# A nanobody against the ribonuclease P protein of Xylella fastidiosa

The surface this nanobody covered on the Xylella fastidiosa ribonuclease P protein component ran from a strand and its adjoining hydrophobic loop, past several basic side chains, to a helix bearing a glutamate.

Target: MNSCKRFPRSARICLRSEYYVAFEQGRRYSSVLLRLHHLPTSGPVRLGLVVSRRVDIRAVNRNRIKRALREVMRQIAYKLVPGDYVVVVRQTAKDVSNAELSVALLSLLRRIGALPLAPIDNAMLPFFERNCSRK

Starting nanobody: EVQLVESGGGLVQTGGSLRLSCTASGSLLGLKLMGWYRQVPGTQYELVAGISSSGRTDYEDSVKGRFTISRDNAKNTLYLQMNSLKPEDTGMYYCAGFDRRLLIDSWGQGTQVTVSS

Folding the sequences together gives this model.
């Protein structure tokens, strides 16, 4: 019944009001590429993405960014603390590769406490993030 | 290996201005992204502003319109111009740099900014 359970494909936040709740009540972490909001809930992991035209006016690039971030979440959702995750993409991300977007999102998920840190990942985190992980 | 040194912090009254500088001891050319972060003791670190190697910028909503980040690669220096300062801007300000892999970071020691009411 359970050994190969996958992240549900329909786990997207669809309602504008749900985005606002995550913005108002969720925990918040920012990096130079992304801002992450996490509203813990008893429900499943869900994902909302905000990639505005300020990042890139071309829909092709905005959709590339969305797909890269969705793929990261699809792969790791089973490890995440339940709740709503909203990722806001910053203008600095316009020309950042898919691999770089993946690293950035994973780093934020570890900082917010949604994903366990591994020993190798600890060695790769910024100095003050390691010193301040007890927040 | 790049070492970053912040300067320009201090005590200022509400409405005042400060300009922070972050000078690298080596080349900035390996740093794909740079930014300013701040922390009030007992709180989480907060992004203030970021800048890419191509010069694209982004700001925390609470500082947008008041702060300006800029980068001078020839001088190996990152700047943060802070205008219309508020007491909630008080904190330790850190310069950070990230290489193209986003795995190796450079951090400064911080410069204190205190805004009195």
């Amino acid at each position: 019944m359970n050994s190969c359970k996958r992240f549900p494909r329909s786990a997207r936040i669809c309602l504008r009001s749900e985005y606002y709740v995550a913005f108002e009540q969720g925990r918040r972490y920012s990096s130079v590429l992304l801002r992450l909001h996490h509203l813990p809930t008893s429900g499943p992991v869900r994902l909302g993405l905000v990639v505005s035209r300020r990042v890139d006016i071309r829909a092709v690039n905005r959709n590339r960014i969305k797909r890269a971030l969705r793929e990261v979440m699809r792969q790791i959702a089973y490890k995440l603390v339940p709740g709503d995750y909203v990722v806001v993409v910053r203008q600095t991300a316009k020309d950042v590769s898919n691999a770089e977007l993946s690293v950035a999102l994973l780093s934020l998920l570890r900082r917010i406490g949604a994903l366990p840190l591994a020993p190798i990942d600890n060695a790769m985190l910024p100095f003050f993030e390691r010193n301040c992980s007890r927040k | 290996e790049v070492q970053l040194v912040e300067s320009g912090g201090g005590l200022v009254q509400t409405g005042g201005s400060l300009r922070l500088s972050c000078t690298a001891s080596g080349s900035l050319l390996g740093l794909k992204l740079m930014g300013w972060y701040r922390q009030v003791p007992g709180t989480q670190y907060e992004l203030v502003a970021g800048i890419s190697s191509s010069g694209r910028t982004d700001y925390e909503d609470s500082v947008k319109g008041r702060f300006t980040i800029s980068r001078d690669n020839a001088k190996n220096t990152l700047y943060l111009q802070m205008n219309s300062l508020k007491p909630e801007d008080t904190g330790m300000y850190y310069c950070a740099g990230f290489d193209r892999r986003l795995l190796i970071d450079s951090w400064g020691q911080g410069t204190q900014v205190t805004v009195s009411s």

Numbering is sequential along each chain and follows no antibody scheme. All structures and binding effects described here were computed, and none was measured.

At the start, binder CDR1 lay against target Val32, Leu33 and Glu100, while CDR2 met target Arg90, Gln91 and Lys94. The framework covered target Arg28 through Val32, and CDR3 also reached the hydrophobic loop. Each step mutated the running best, initially this starting design.

## CDR2 and the base of CDR1

The first step changed binder Arg56 to Tyr. The arginine hydrogen-bonded to the backbone of target Arg54, Val55 and Gln91, and lay against the similarly charged Lys94. The variant's predicted binding was on par with that of the running best, so it was not kept. Tyrosine traded the backbone bonds for a hydrogen bond to target Lys94, and binder Trp107 lost contact with target Pro126. Relief of charge repulsion may have balanced those losses.

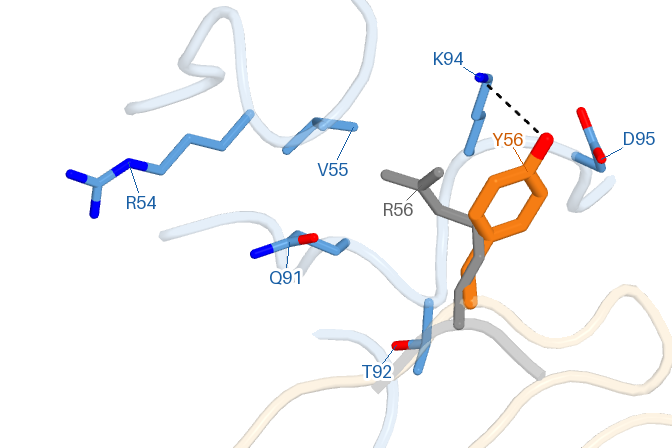
Binder Arg56 to Tyr, with the old side chain gray, the new one orange, and target residues including Arg54, Val55, Gln91 and Lys94 blue. Here and below, any dashes link polar atoms that lie close in one sampled model; the text follows the consensus of the predictions, so the two can differ.

Next came binder Asp58 to Val. The aspartate rested against target Arg90 and Gln91, making a salt bridge to the former and a hydrogen bond to the latter's backbone. After this mutation, the binder was predicted to bind far more loosely. It could not be placed reliably on the target, plausibly because valine can make neither polar interaction.

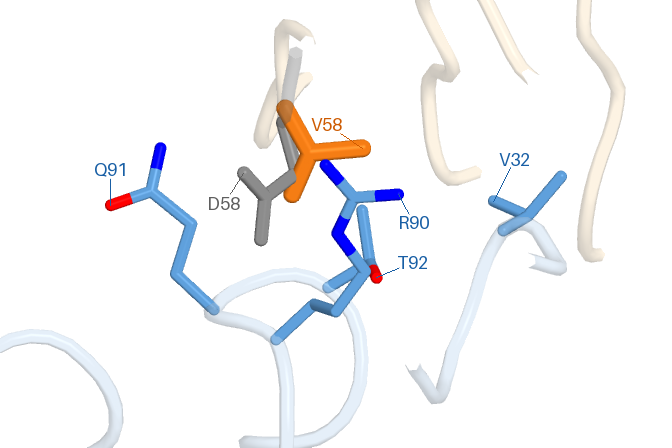
Binder Asp58 to Val, beside target Val32, Arg90, Gln91 and Thr92.

Binder Gly35 to Met altered a CDR1 residue that only grazed target Val32. The mutation was expected to weaken binding greatly. No dependable complex emerged, and I suspect there was too little room for a long side chain beneath the target loop.

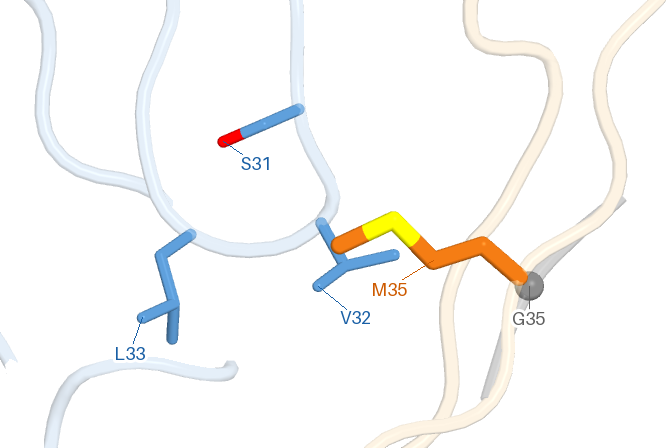
Binder Gly35 to Met, overlaid on the earlier pose with target Ser31, Val32 and Leu33.

Binder Asp58 to Lys reversed the charge of the residue paired with target Arg90. Predicted binding was far worse than that of the running best. The binding geometry was left uncertain, but replacing a salt bridge with neighbouring positive charges would be a likely cause.

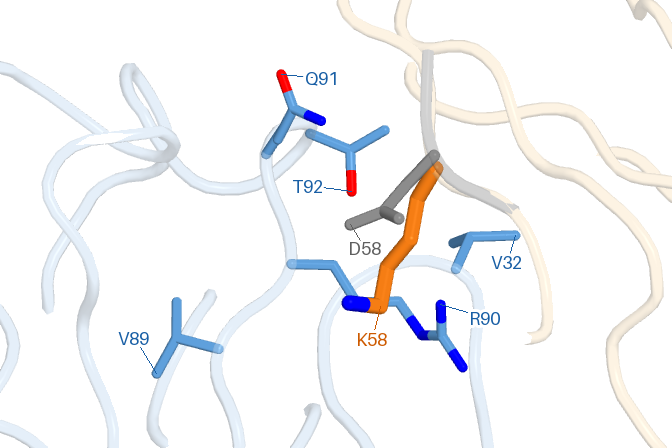
Binder Asp58 to Lys, overlaid on the earlier pose near target Arg90, Gln91 and Thr92.

## CDR1 at the hydrophobic loop

Binder Leu33 to Ser put a small polar residue where leucine had nestled against target Val32 and Leu33. This variant's computed binding was far stronger, and it became the running best. Serine still touched both residues and hydrogen-bonded to target Glu100 through its backbone and its hydroxyl.

The nanobody also shifted. Binder Ser52 met target Thr92, the backbone of binder Thr57 bonded to target Gln91, and binder Asp105 bonded to target Ser107. Binder Lys32 lost its salt bridge to target Glu100, and binder Arg56 its bonds to target Arg54 and Val55. The smaller residue probably let CDR1 settle where it could donate hydrogen bonds to the carboxylate.

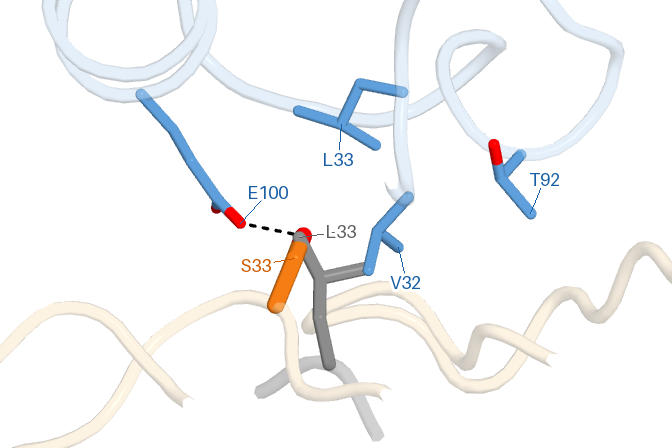
Binder Leu33 to Ser, among target Val32, Leu33, Thr92 and Glu100.

Binder Ser33 to Phe then placed an aromatic ring at the position bonded to target Glu100. With it, the binder was expected to bind much more loosely, and serine stayed. No trustworthy arrangement was found; the ring lacks a hydroxyl and may have pushed CDR1 away from the glutamate.

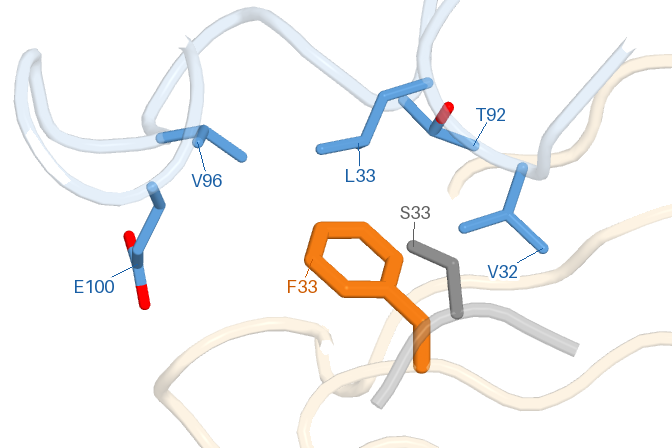
Binder Ser33 to Phe, with target Val32, Leu33, Val96 and Glu100.

## Along CDR2

Binder Ser54 to Glu lengthened a residue that lightly brushed target Asp95. This was predicted to leave binding about as it was, and it was not carried forward. Glutamate lay against that aspartate despite their shared charge, perhaps because solvent screened the repulsion.

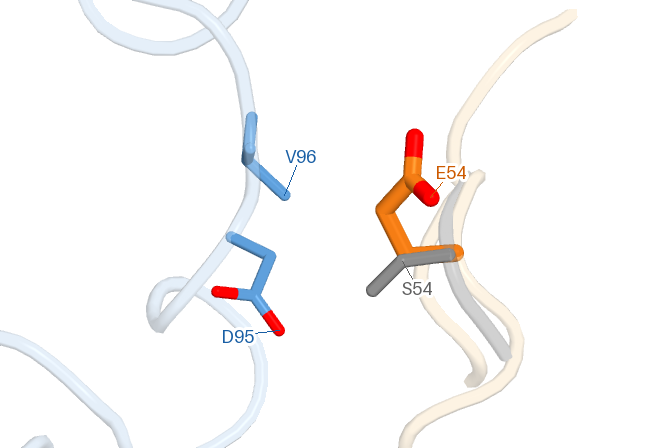
Binder Ser54 to Glu, next to target Asp95 and Val96.

Binder Gly50 to Leu added a branched side chain where glycine had made only glancing contact with target Val32 and Thr92. Modelled binding was far worse than that of the running best. The nanobody had no well-defined placement, suggesting that this glycine, like binder Gly35, left room for the target to approach.

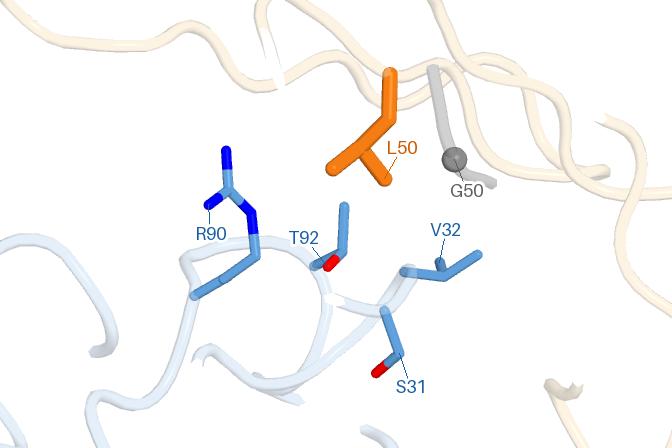
Binder Gly50 to Leu, with target Ser31, Val32, Arg90 and Thr92.

## The CDR3 and CDR2 flanks

In CDR3, binder Arg100 to Val replaced a residue with no persistent target contact. The variant's predicted binding was stronger, and it became the running best, carrying Val100 alongside Ser33. Valine only skimmed target Glu100, so direct contacts do not explain the gain. An effect on the loop's conformation is one possibility.

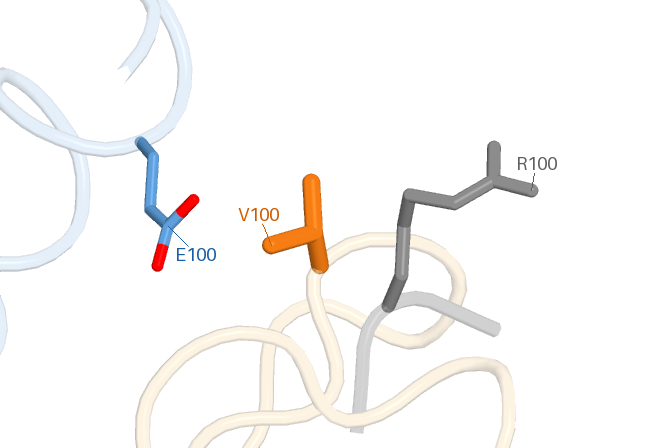
Binder Arg100 to Val, near target Glu100.

Binder Asp58 to Met exchanged the acid, still paired with target Arg90 and touching Gln91, for a flexible neutral chain. Afterwards the binder was predicted to hold far more loosely. No reliable bound structure resulted, so flexibility apparently could not compensate for the missing charge.

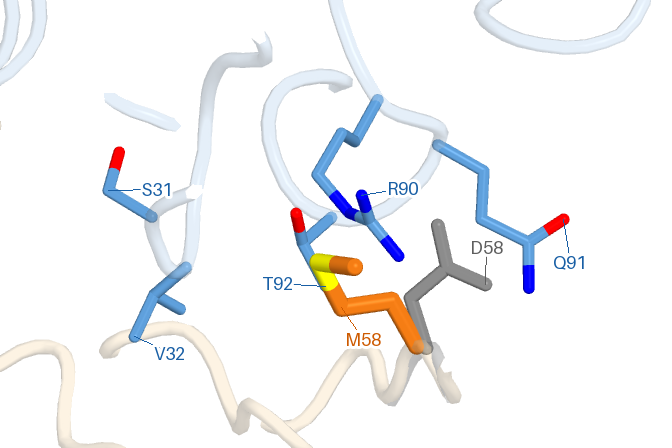
Binder Asp58 to Met, superimposed on the earlier pose by target Arg90, Gln91 and Thr92.

Binder Leu103 to His changed a CDR3 residue lying against target Val103 and Ile120. The mutation was expected to make little difference to binding, and leucine was retained. Histidine kept contact with target Val103 but not Ile120, which suggests that the latter contact contributed little.

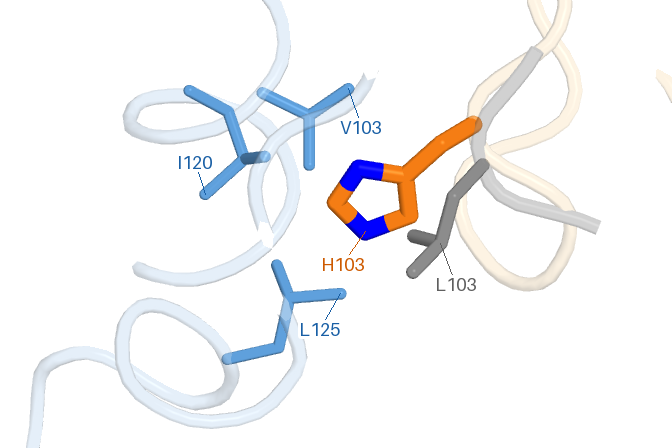
Binder Leu103 to His, with target Val103, Ile120 and Leu125.

Binder Asp58 to Ile set a branched hydrocarbon at the position facing target Arg90 and Gln91. Computed binding was far worse than that of the running best, with no convincing placement. Valine, lysine, methionine and isoleucine differ in shape but all lack the carboxylate, making its loss the simplest shared explanation.

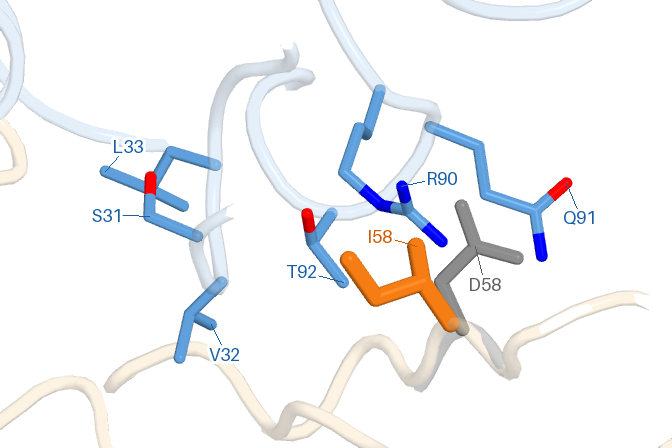
Binder Asp58 to Ile, overlaid on the earlier pose near target Val32, Arg90 and Gln91.

Binder Asp105 to Gly removed a CDR3 side chain that hydrogen-bonded to target Ser107. This variant's predicted binding was weaker than that of the running best. Glycine made no lasting contact, and a bond between binder Ser53 and target Glu100 also disappeared. The aspartate probably helped tether CDR3 to the helix, although glycine's flexibility could have contributed to the decline.

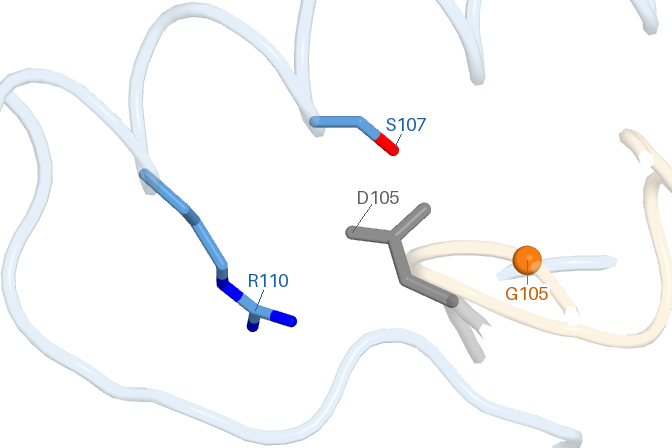
Binder Asp105 to Gly, opposite target Ser107 and Arg110.

Binder Ser52 to Tyr enlarged a CDR2 residue that sat against target Thr92 and hydrogen-bonded to its backbone. After the mutation, the binder was expected to bind far less tightly. Its position on the target was unresolved. Tyrosine carries its hydroxyl much farther out, and the ring probably could not fit where serine had.

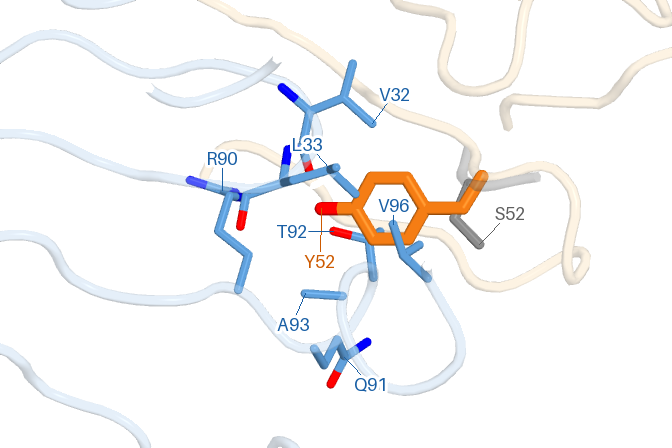
Binder Ser52 to Tyr, superimposed on the earlier pose with target Gln91, Thr92, Ala93 and Val96.

## CDR1 at the helix

Binder Lys32 to Ser shortened a residue that still leaned on target Glu100 but no longer formed a salt bridge with it. The mutation was predicted to improve binding, and it joined Ser33 and Val100 in the running best. The new serine hydrogen-bonded to target Glu100, suggesting that a short, well-placed donor suited this carboxylate better than a long, mobile cation.

The nanobody moved as well, which may account for some of the gain. Binder Tyr37 met target Val32, binder Arg56 regained its bond to the target Arg54 backbone, and binder Asp58 settled against target Arg90. Binder Ser33 lost contact with target Val32, and binder Ser53 its bond to target Glu100.

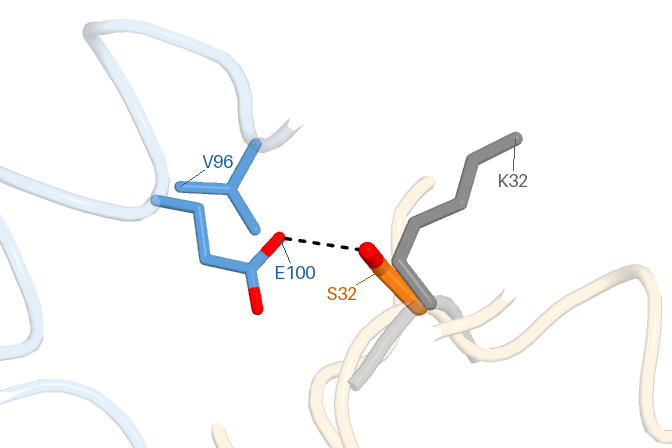
Binder Lys32 to Ser, with the old binder overlaid on the new pose near target Val96 and Glu100.

Binder Ser33 to Pro altered the residue that touched target Leu33 and held Glu100 through both backbone and side chain. Predicted binding was far worse than that of the running best. Proline contacted target Val32 and Leu33, and the backbone of binder Tyr59 gained a bond to target Arg90, but the serine's bonds to the glutamate were gone. Proline has neither an amide hydrogen nor a hydroxyl, and hydrophobic contact apparently could not replace them.

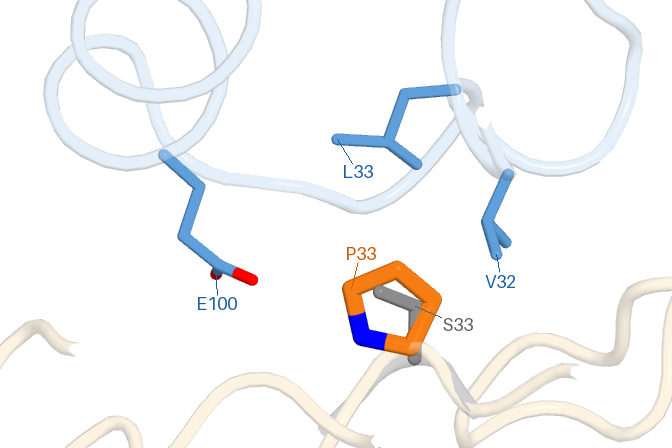
Binder Ser33 to Pro, with the old binder overlaid on the new pose beside target Val32, Leu33 and Glu100.

## The CDR2 backbone

Binder Thr57 to Tyr changed a residue whose backbone hydrogen-bonded to target Gln91. The variant's computed binding was on par with that of the running best, and threonine stayed. The bond survived, presumably because it did not depend on the side chain. Elsewhere, binder Gln44 gained a bond to the target Arg111 backbone, while binder Asp58 lost its close packing against target Arg90.

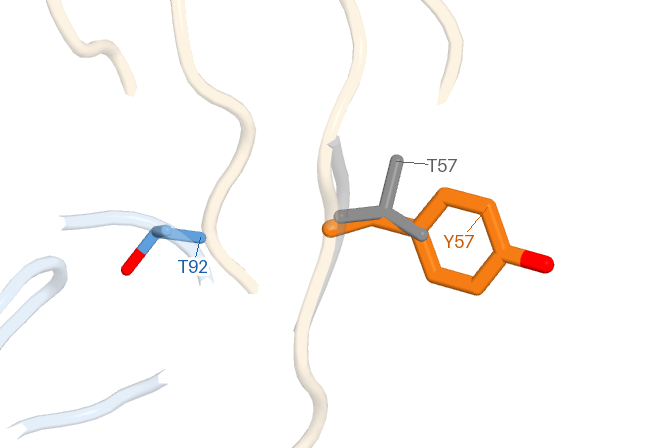
Binder Thr57 to Tyr, near target Thr92.

## The interface as a whole

The overall best design combined binder Leu33 to Ser, Arg100 to Val and Lys32 to Ser, and was predicted to bind far better than the start, in a confidently modelled complex.

Final nanobody: EVQLVESGGGLVQTGGSLRLSCTASGSLLGLSSMGWYRQVPGTQYELVAGISSSGRTDYEDSVKGRFTISRDNAKNTLYLQMNSLKPEDTGMYYCAGFDVRLLIDSWGQGTQVTVSS

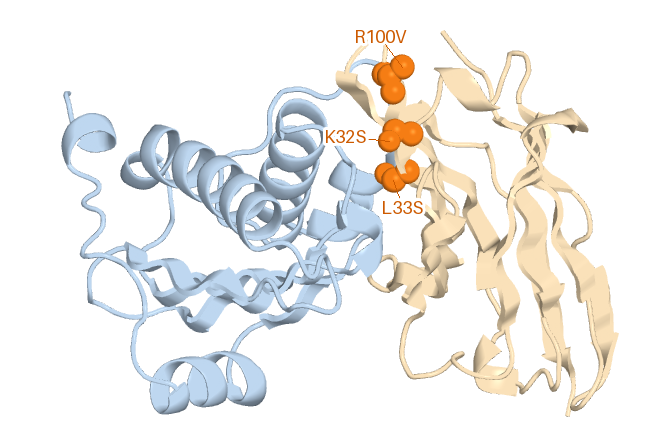
The final complex, with the target pale blue, the binder pale orange and the side chains that differ from the start as orange spheres.

The predictions favored small hydrogen-bond donors at binder positions 32 and 33, both directed at target Glu100, with serine at 33 far ahead of leucine, phenylalanine or proline. They also favored keeping binder Asp58 opposite target Arg90, a small Ser52 against target Thr92, and Asp105 over glycine, although its bond to target Ser107 was not evident in the final complex. Valine was preferred to arginine at binder position 100 for reasons the contacts left open.

The framework supplied further contacts that no step tested: binder Tyr37 and Leu47 covered target Ser31 and Val32, and binder Glu60 formed salt bridges with target Arg28 and Arg90. Binder positions 54, 56, 57 and 103 each tolerated the one replacement tried. For this surface, the predictions argued most strongly against removing the acid at binder position 58, giving up the hydrogen bonds at 33, or adding bulk at 35, 50 and 52.